# Reading an aldolase surface with a nanobody

The surface covered by this nanobody lay mostly on two helical stretches of an aldolase from Hyphomicrobiales. One presented an exposed phenylalanine among charged side chains. The other offered valine, alanine and threonine, along with backbone groups available for hydrogen bonding where the helix gave way to a loop.

Target sequence: MSTFDKREDTFEKTFVHEEELQFRAEARRNKLLGLWAAEKLGKSPEQARIYANDLVAAETAANASQIVLERVIKDFQAAGVDQSEHQVRRMMDELLATATAEIKAGK

Starting nanobody (VHH), 115 residues: EVQLVESGGGLVQTGDSLRLSCAASGSTENILIMAWFRQAPGKQRELVARVGVNGGTRYADFAKVRFTISRDTAKQTVYLQMSSLRPEDTAVYYCAVIQDDVLYWGQGTQVTVSS

A model of the two together, with the target as the first chain:
């Protein structure tokens, strides 16, 4: 019956971590997305860092995930990068999972 | 390393207003988000509001009407203006920042709202 006790601990840890973890994970997800998008856009390392930081700062908007998505799509369209909205949304989901795992590992 | 110094907490009465301040000092480059969290006795820490370097703001639902976050970029200071305070706003309020992709915390300041 240890599975039930483990689930109870997981809920408490998840809830305690949830808002702090979400805050960190969303910021890191947007940084990782910005670096990925900047590579597709052919930016230099310094330009990529600036691009990513602008996406991180955008997370403070009320509709932040949509704003970040729309910014990347607009930039890809202007540069002729062949990435669809669905591909960018999938990358955002994958990078949130990556960011969450990194934060839980102390990175 | 960035250092966060909070001020403005205290004991107030229901209906009062209070302004919290948090000044960032030390290595303040690339502070991308500044935020306030709070933790009431026996409860988990919760996000109140956040503001980005570009001025965008985002609030928890309970804070949207009565609280205002703002940032003075020249002073690297974030404020939380709280109005119409209620006993349920009693908590330790924590300043937080995202610098690059690292989260830093202040020491917390107590706000107590008596009926």
């Amino acid at each position: 019956m240890s599975t039930f006790d483990k689930r109870e601990d997981t809920f408490e840890k998840t809830f305690v971590h949830e808002e702090e973890l979400q805050f960190r994970a969303e910021a890191r997800r947007n940084k990782l997305l910005g670096l990925w998008a900047a590579e597709k856009l052919g930016k230099s390392p310094e330009q990529a860092r600036i691009y990513a930081n602008d996406l991180v700062a955008a997370e403070t908007a009320a509709n932040a995930s949509q704003i970040v998505l729309e910014r990347v799509i607009k930039d890809f369209q202007a540069a002729g990068v062949d990435q669809s909205e669905h591909q960018v949304r999938r990358m955002m989901d994958e990078l949130l999972a990556t960011a969450t795992a990194e934060i839980k590992a102390g990175k | 390393e960035v250092q966060l110094v909070e001020s403005g907490g205290g004991l107030v009465q229901t209906g009062d207003s209070l302004r919290l301040s948090c000044a960032a000092s030390g290595s303040t480059e690339n502070i991308l988000i500044m935020a306030w969290f709070r933790q009431a006795p026996g409860k988990q820490r919760e996000l109140v509001a956040r503001v980005g370097v570009n001025g965008g703001t985002r609030y928890a639902d309970f804070a949207k009407v009565r609280f205002t976050i703002s940032r003075d970029t020249a002073k690297q200071t974030v404020y939380l203006q709280m109005s119409s305070l209620r006993p349920e706003d009693t908590a330790v309020y924590y300043c937080a920042v995202i610098q690059d992709d690292v989260l830093y915390w202040g020491q917390g300041t107590q706000v107590t709202v008596s009926s």

The structures and effects on binding described here were a model's predictions, plausible perhaps, but never measured. Residues are numbered sequentially along each chain, without an antibody numbering scheme. Each mutant was built from and compared with the reference, meaning the best design up to that point. Target residues are always labelled as such, and all others belong to the nanobody.

## CDR1 and CDR2 along the target's Asn53 to Ala61

The first mutant had isoleucine in place of Leu32, alanine in place of Val51 and isoleucine in place of Thr57. It scored about level with the starting design, which remained the reference. Ile32 kept leucine's contacts with the target's Asn53 and Val56 and added Ala57. Positions 51 and 57 only grazed the target before and after, which may explain why so little changed.

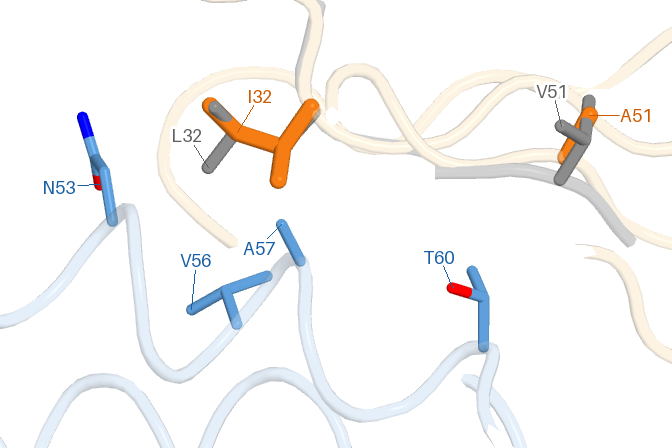
Isoleucine at 32 and alanine at 51 near the target's Asn53, Val56, Ala57 and Thr60, with old side chains gray, new ones orange and target residues blue. These views use one predicted model apiece and draw its polar contacts as dashes; a bond that most other predictions lack is treated as absent in the text.

With tyrosine in place of Leu32, leucine in place of Val51 and glutamine in place of Gly56, the next mutant scored far below the reference. Tyr32 hydrogen-bonded to the target's Asn53 but gave up Val56, perhaps a poor trade of hydrophobic packing for an exposed polar contact. Gln56 retained the backbone hydrogen bond to target Thr60, and Leu51 stayed peripheral.

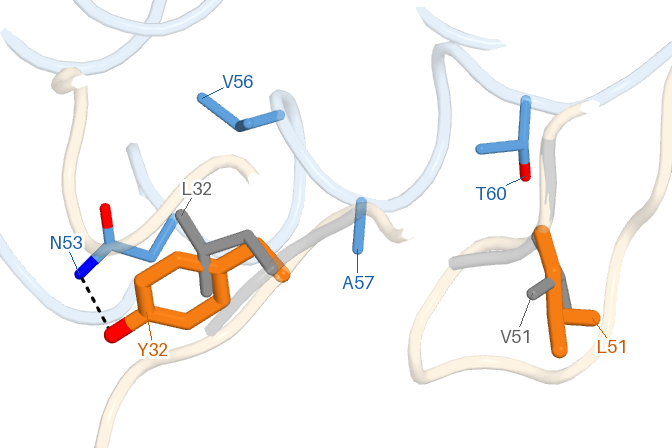
Tyrosine at 32 and leucine at 51 with the target's Asn53, Val56, Ala57 and Thr60.

## Around the target's Phe23 and Thr60

Aspartate in place of Asn30, proline in place of Gly56 and phenylalanine in place of Leu103 lifted the score above the reference. Asn30 had hardly reached the target, whereas Asp30 formed a salt bridge with its Arg49. Pro56 kept the backbone bond to target Thr60 and laid its ring against that residue and Ala61. Phe103 extended leucine's packing on the target's Phe23 and Arg24 to Glu20. Any of these could have helped, and all were carried into the new reference.

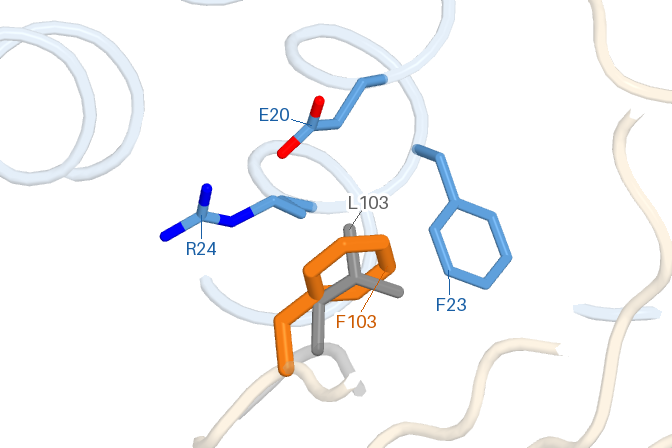
Phenylalanine at 103 beside the target's Glu20, Phe23 and Arg24.

Putting valine in place of Ile33 and tyrosine in place of Arg50 sent the score far below this reference. Ile33 had spanned both helices, touching the target's Phe23, Val56 and Thr60, but the shorter valine reached only Phe23. Tyr50 preserved arginine's packing without its salt bridge to target Glu26. Gly52 and Arg58 also lost polar contacts, suggesting that CDR2 had loosened.

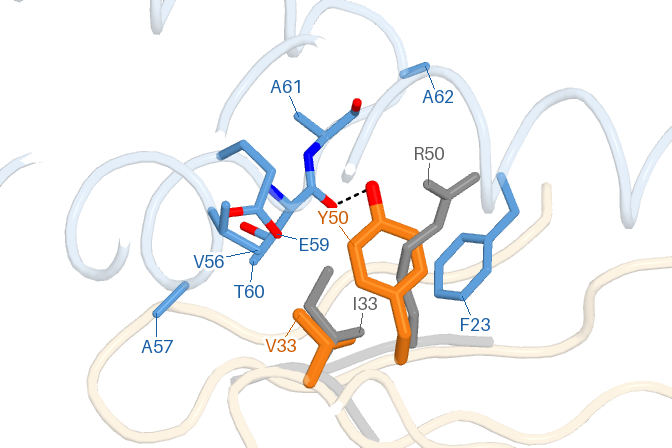
Valine at 33 and tyrosine at 50 among target residues including Phe23, Val56, Glu59 and Thr60.

A mutant with tyrosine in place of Ile33 and valine in place of Arg58 also finished far below the reference. It had no reliable docking position, so its contacts could not be read. Tyrosine may have been too bulky for isoleucine's space, and valine could not have reproduced arginine's salt bridge to the target's Glu59.

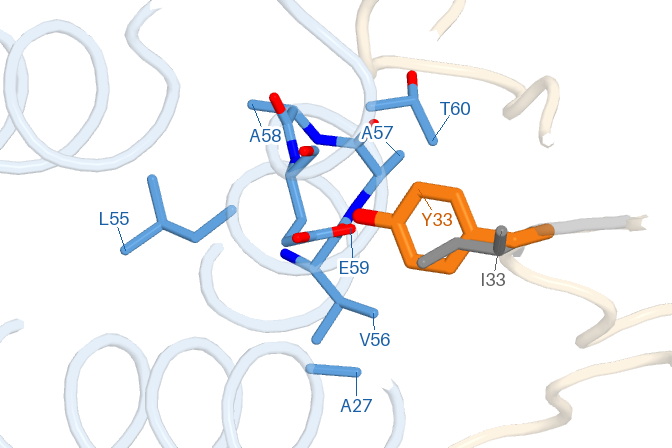
Tyrosine at 33, with the mutant overlaid on the reference pose, near the target's Ala27 and Leu55 through Thr60.

## CDR3 and its neighbors across the central helices

Histidine in place of Asp100, together with leucine in place of Phe103, scored below the reference. Asp100 had formed a salt bridge with the target's Lys31, which the largely neutral histidine only brushed. Leu103 touched the same target residues as phenylalanine, making the lost charge pair the more visible explanation, although Phe37, Arg50 and Gly52 shed contacts too.

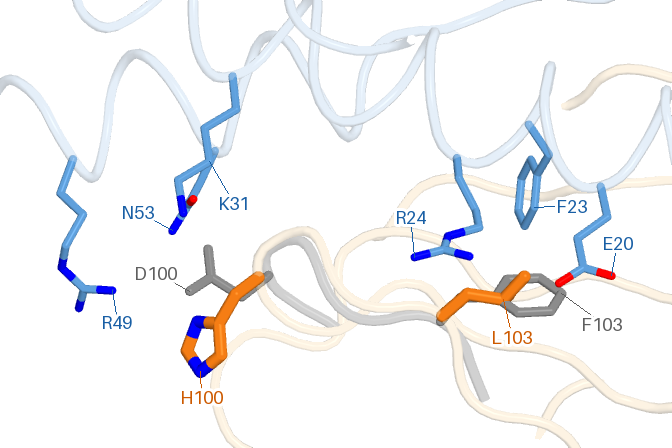
Leucine at 103 and histidine at 100 with target residues including Glu20, Phe23, Arg24 and Lys31.

The score fell far below the reference with tryptophan in place of Thr57 and asparagine in place of Ile98. Isoleucine had rested on the target's Phe23 and Ala27, while asparagine made only glancing contact with Ala27 and Val56. Trp57 found little to pack against despite its size, and Arg58 lost its hydrogen bond to the backbone of target Glu59. Either substitution could have been responsible.

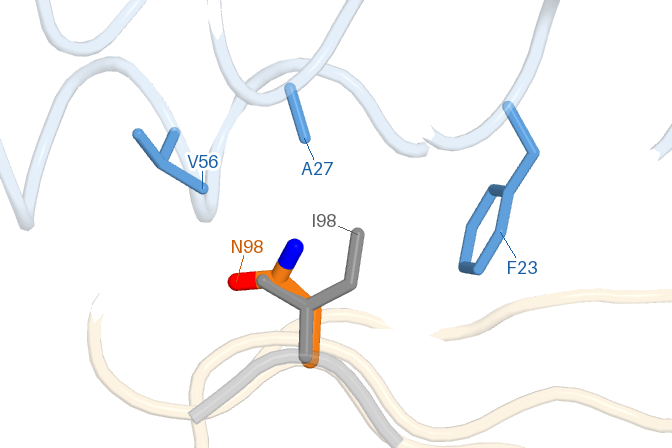
Asparagine at 98 near the target's Phe23, Ala27 and Val56.

Next came aspartate in place of Ala35, asparagine in place of Arg50 and proline in place of Gly52, which scored far below the reference. Ala35 had touched the target's Phe23, an unwelcoming neighbor for a carboxylate, and Asp35 made no lasting contact. Asn50 hydrogen-bonded to target Thr60, but Pro52, lacking an amide hydrogen, lost glycine's backbone bond to that residue and leaned on target Ala57. The whole nanobody shifted, pulling Ile33 off the target's Phe23 and Thr60.

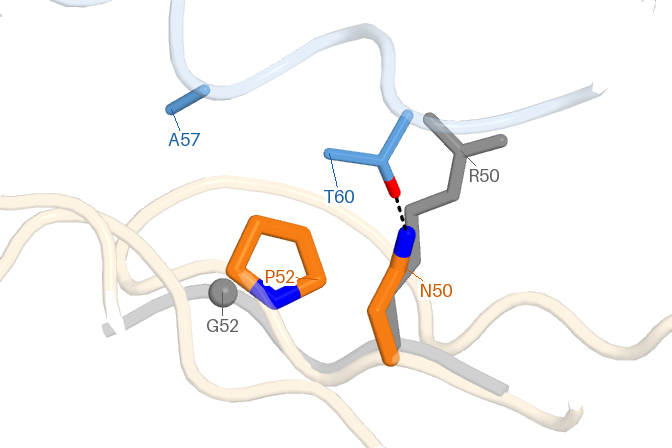
Asparagine at 50 and proline at 52 near the target's Ala57 and Thr60, with the reference nanobody overlaid on the new pose.

Threonine in place of Ile33, tyrosine in place of Arg50 and phenylalanine in place of Arg58 together landed far below the reference. The model could not place this mutant with confidence. It had exchanged a central hydrophobic side chain for a smaller polar one and removed the positive charges facing the target's Glu26 and Glu59, plausibly too much to lose at once.

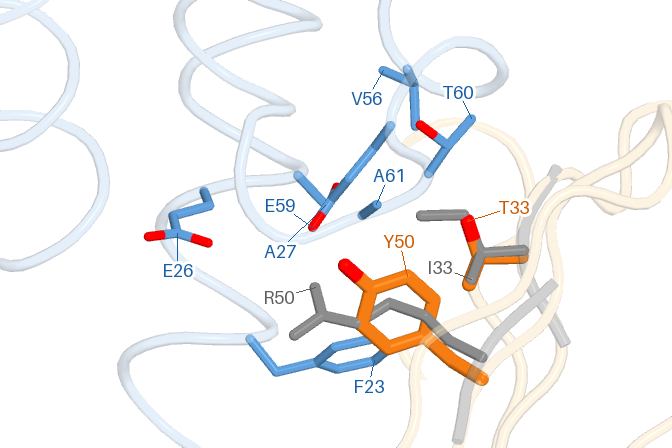
Tyrosine at 50 and threonine at 33 with target residues including Phe23, Glu26, Val56, Glu59 and Thr60.

## The CDR2 backbone and the packing beside it

A mutant carrying isoleucine in place of Leu32, valine in place of Ala35 and tyrosine in place of Asn54 scored below the reference. Ile32 again added the target's Ala57, Val35 stayed on its Phe23, and Tyr54 gained a hydrogen bond to its Asp54. However, Gly52 and Pro56 both lost their backbone bonds to target Thr60, and Phe37 left target Phe23. The gains at the edge seemed to come at the center's expense.

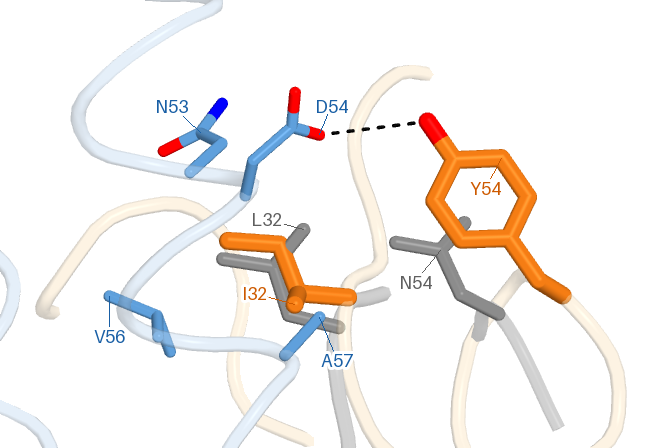
Isoleucine at 32 and tyrosine at 54 beside the target's Asn53, Asp54, Val56 and Ala57.

Pairing tyrosine in place of Arg50 with tryptophan in place of Gly52 gave a score far below the reference. No dependable pose emerged. Glycine had brought the backbone close enough to bond with the target's Thr60, and two large rings in this region may have blocked that approach.

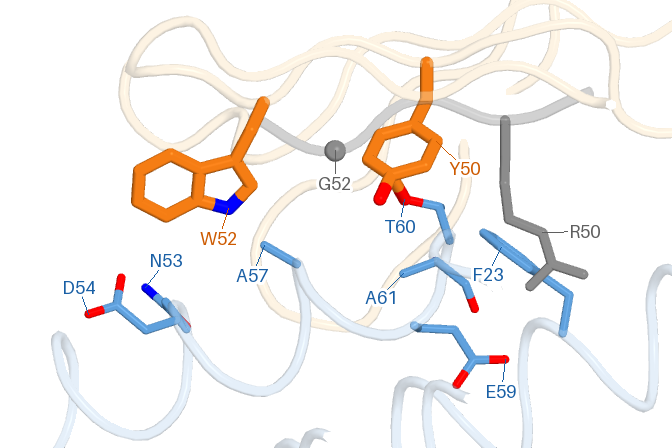
Tyrosine at 50 and tryptophan at 52 with target residues including Phe23, Ala57, Glu59 and Thr60.

With leucine in place of Ile33 and aspartate in place of Phe103, the mutant came in far below the reference. Leucine, the same size as isoleucine but branched differently, held the target's Val56 and lost Phe23 and Thr60. Asp103 formed a salt bridge with target Arg24 but also left Phe23. The new charge pair apparently could not make up for uncovering that ring from both positions.

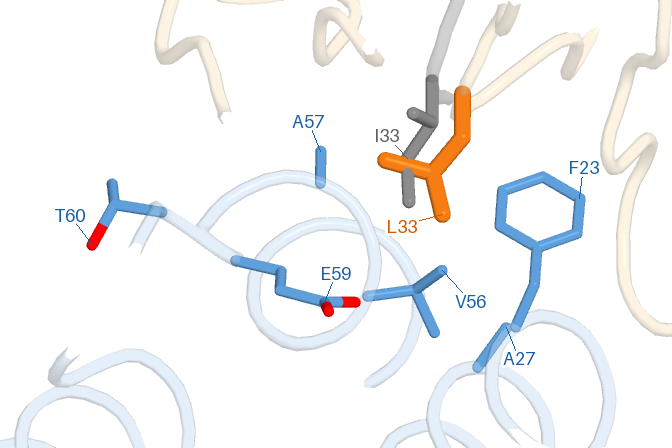
Leucine at 33 among the target's Phe23, Ala27, Val56, Ala57, Glu59 and Thr60.

Asparagine in place of Asp30, glycine in place of Pro56 and alanine in place of Phe103 scored below the reference. The first two restored the starting residues, removing the salt bridge to the target's Arg49 and the proline's packing on its Thr60 and Ala61. Ala103 reached only target Arg24. This supported the value of the three positions as a group without separating their contributions.

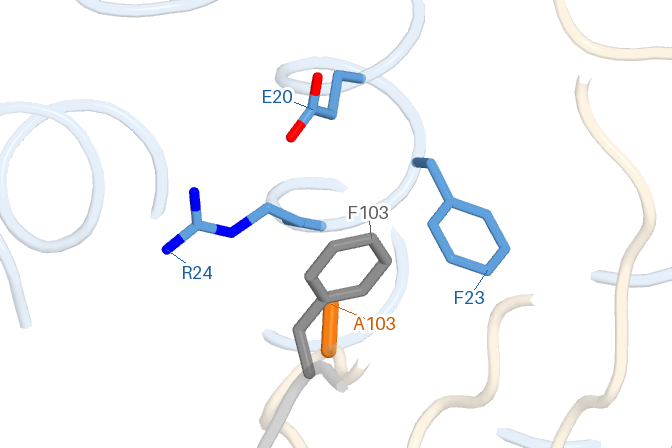
Alanine at 103 facing the target's Glu20, Phe23 and Arg24.

## The charged rim and the side chains facing Phe23

Arginine in place of Asp30 and leucine in place of Ile98 dropped the score far below the reference. Arg30 set a positive charge near the target's Arg49, replacing a salt bridge with likely repulsion. Leu98 failed to keep isoleucine's packing on the target's Phe23 and Ala27, and Gly52 lost its bond to target Thr60.

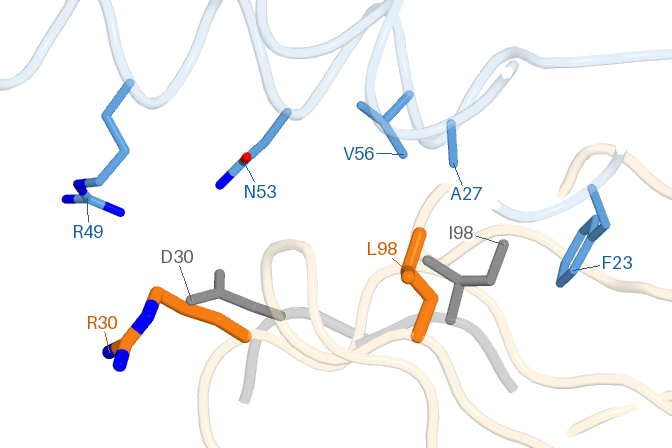
Leucine at 98 and arginine at 30 with the target's Phe23, Ala27, Arg49, Asn53 and Val56.

The mutant with glutamate in place of Leu32, threonine in place of Arg50 and leucine in place of Pro56 scored below the reference. Glu32 kept leucine's contacts and added a hydrogen bond to the target's Asn53, while Leu56 matched proline's contacts. Thr50 held target Phe23 but lost Thr60 and Glu26. Asn54 gained hydrogen bonds as Gly52 lost its own, so the contacts did not point to a single cause.

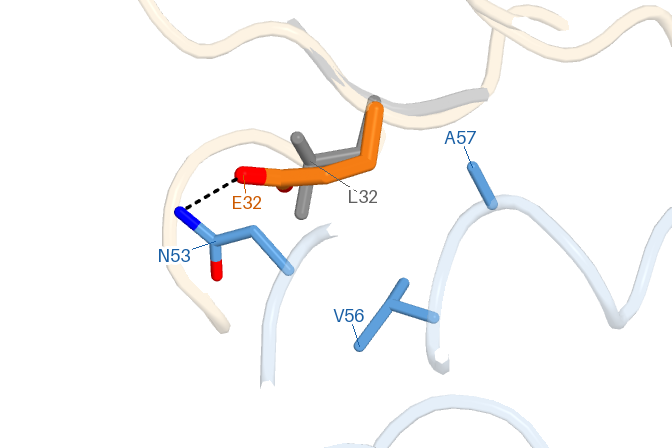
Glutamate at 32 beside the target's Asn53, Val56 and Ala57.

Serine in place of Arg50 and serine in place of Ile98 scored above the reference, and the pair was carried forward. Ser50 still touched the target's Phe23 and Thr60, though the salt bridge to Glu26 was gone. Ser98 gave up target Phe23 and Ala27 and merely skimmed Val56. Those losses did not explain the improvement, but framework Arg45 gained a backbone hydrogen bond and packing with target His17, plus a salt bridge to Glu20. The small side chains may have let the framework settle closer. Neither serine was tested alone.

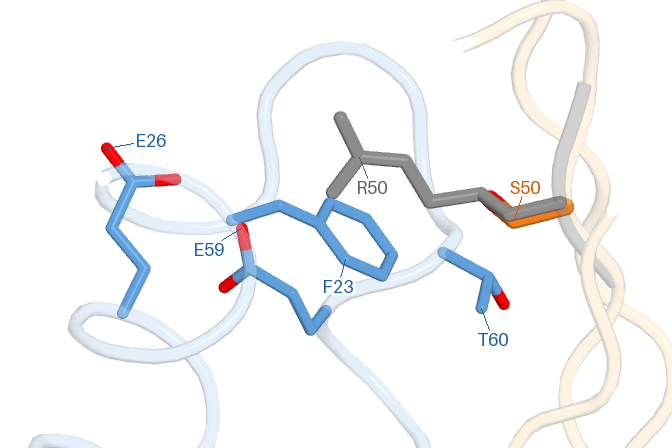
Serine at 50 with the target's Phe23, Glu26, Glu59 and Thr60.

Against this new reference, leucine in place of Asp30, phenylalanine in place of Leu32 and glutamate in place of Arg58 scored far below. The pose became too uncertain to interpret. Arg58 had packed on the target's Phe23, Thr60 and Ala61 and paired with its Glu59, which a glutamate would be expected to repel. Leu30 also lacked the charge to pair with target Arg49.

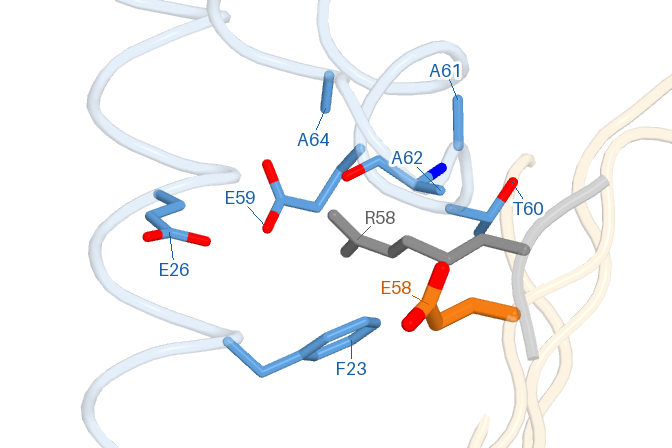
Glutamate at 58 among target residues including Phe23, Glu26, Glu59, Thr60 and Ala61.

Threonine in place of Leu32, tyrosine in place of Pro56 and alanine in place of Asp101 left the mutant below the reference. Thr32 exchanged the target's Val56 for Ala57, and Tyr56 kept proline's contacts. Ala101 still touched the target's Arg28 and Lys31 but could not form aspartate's salt bridge with Arg28. Leu47 also lost its backbone bond to target Glu19, so the cost may have been spread across the interface.

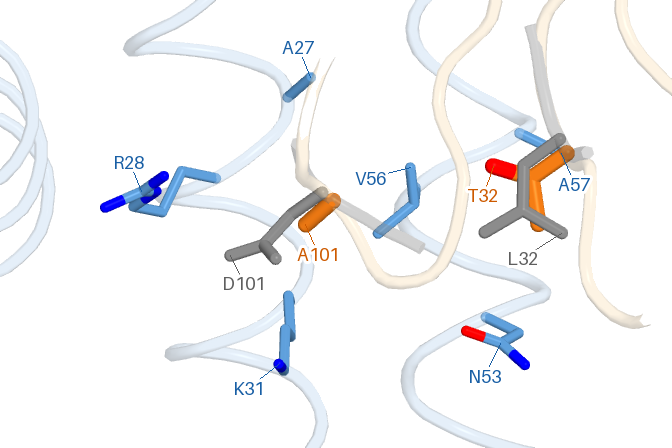
Alanine at 101 and threonine at 32 with the target's Ala27, Arg28, Lys31, Asn53, Val56 and Ala57.

## The whole interface

The best design overall was the mutant with the two serines. It differed from the start by Asp30, Ser50, Pro56, Ser98 and Phe103, scored far above it, and had a confidently predicted interface.

Final sequence: EVQLVESGGGLVQTGDSLRLSCAASGSTEDILIMAWFRQAPGKQRELVASVGVNGPTRYADFAKVRFTISRDTAKQTVYLQMSSLRPEDTAVYYCAVSQDDVFYWGQGTQVTVSS

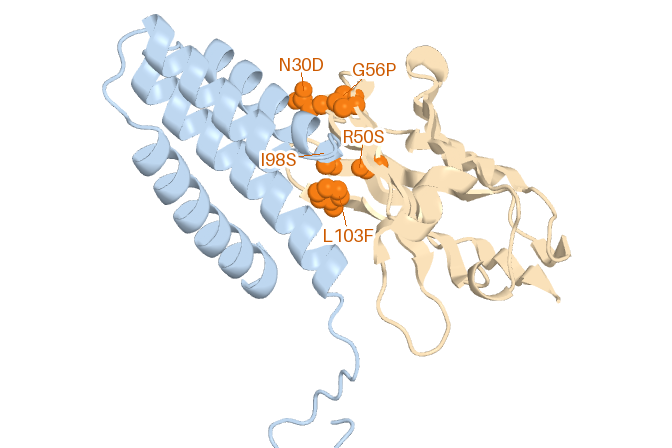
The final complex, with the target pale blue, the nanobody pale orange and side chains that differ from the start as orange spheres.

The predictions favored hydrophobic cover over the target's Phe23, supplied by Ile33, Phe37, Leu47 and Phe103, with an aliphatic residue at 32 against target Val56. They also favored a CDR2 backbone close to target Thr60, through Gly52, Pro56 and Arg58. Every mutant that replaced Ile33 or Arg58 scored far below its reference, though always alongside other substitutions.

Around the rim, the favored charges complemented the target: aspartates at 30, 100 and 101 for its Arg49, Lys31 and Arg28, and arginines at 45 and 58 for its Glu20 and Glu59. The salt bridge to target Glu26 was dispensable when positions 50 and 98 both held serine, although the other replacements tried there all appeared in lower-scoring mutants.

The modelled results argued against large rings at 33, 50 or 52, carboxylates at 35 or 103 beside the target's Phe23, and reversed charges at 30 or 58. Above all, they discouraged gaining a polar contact at the edge while loosening the hold on the target's Phe23 and Thr60.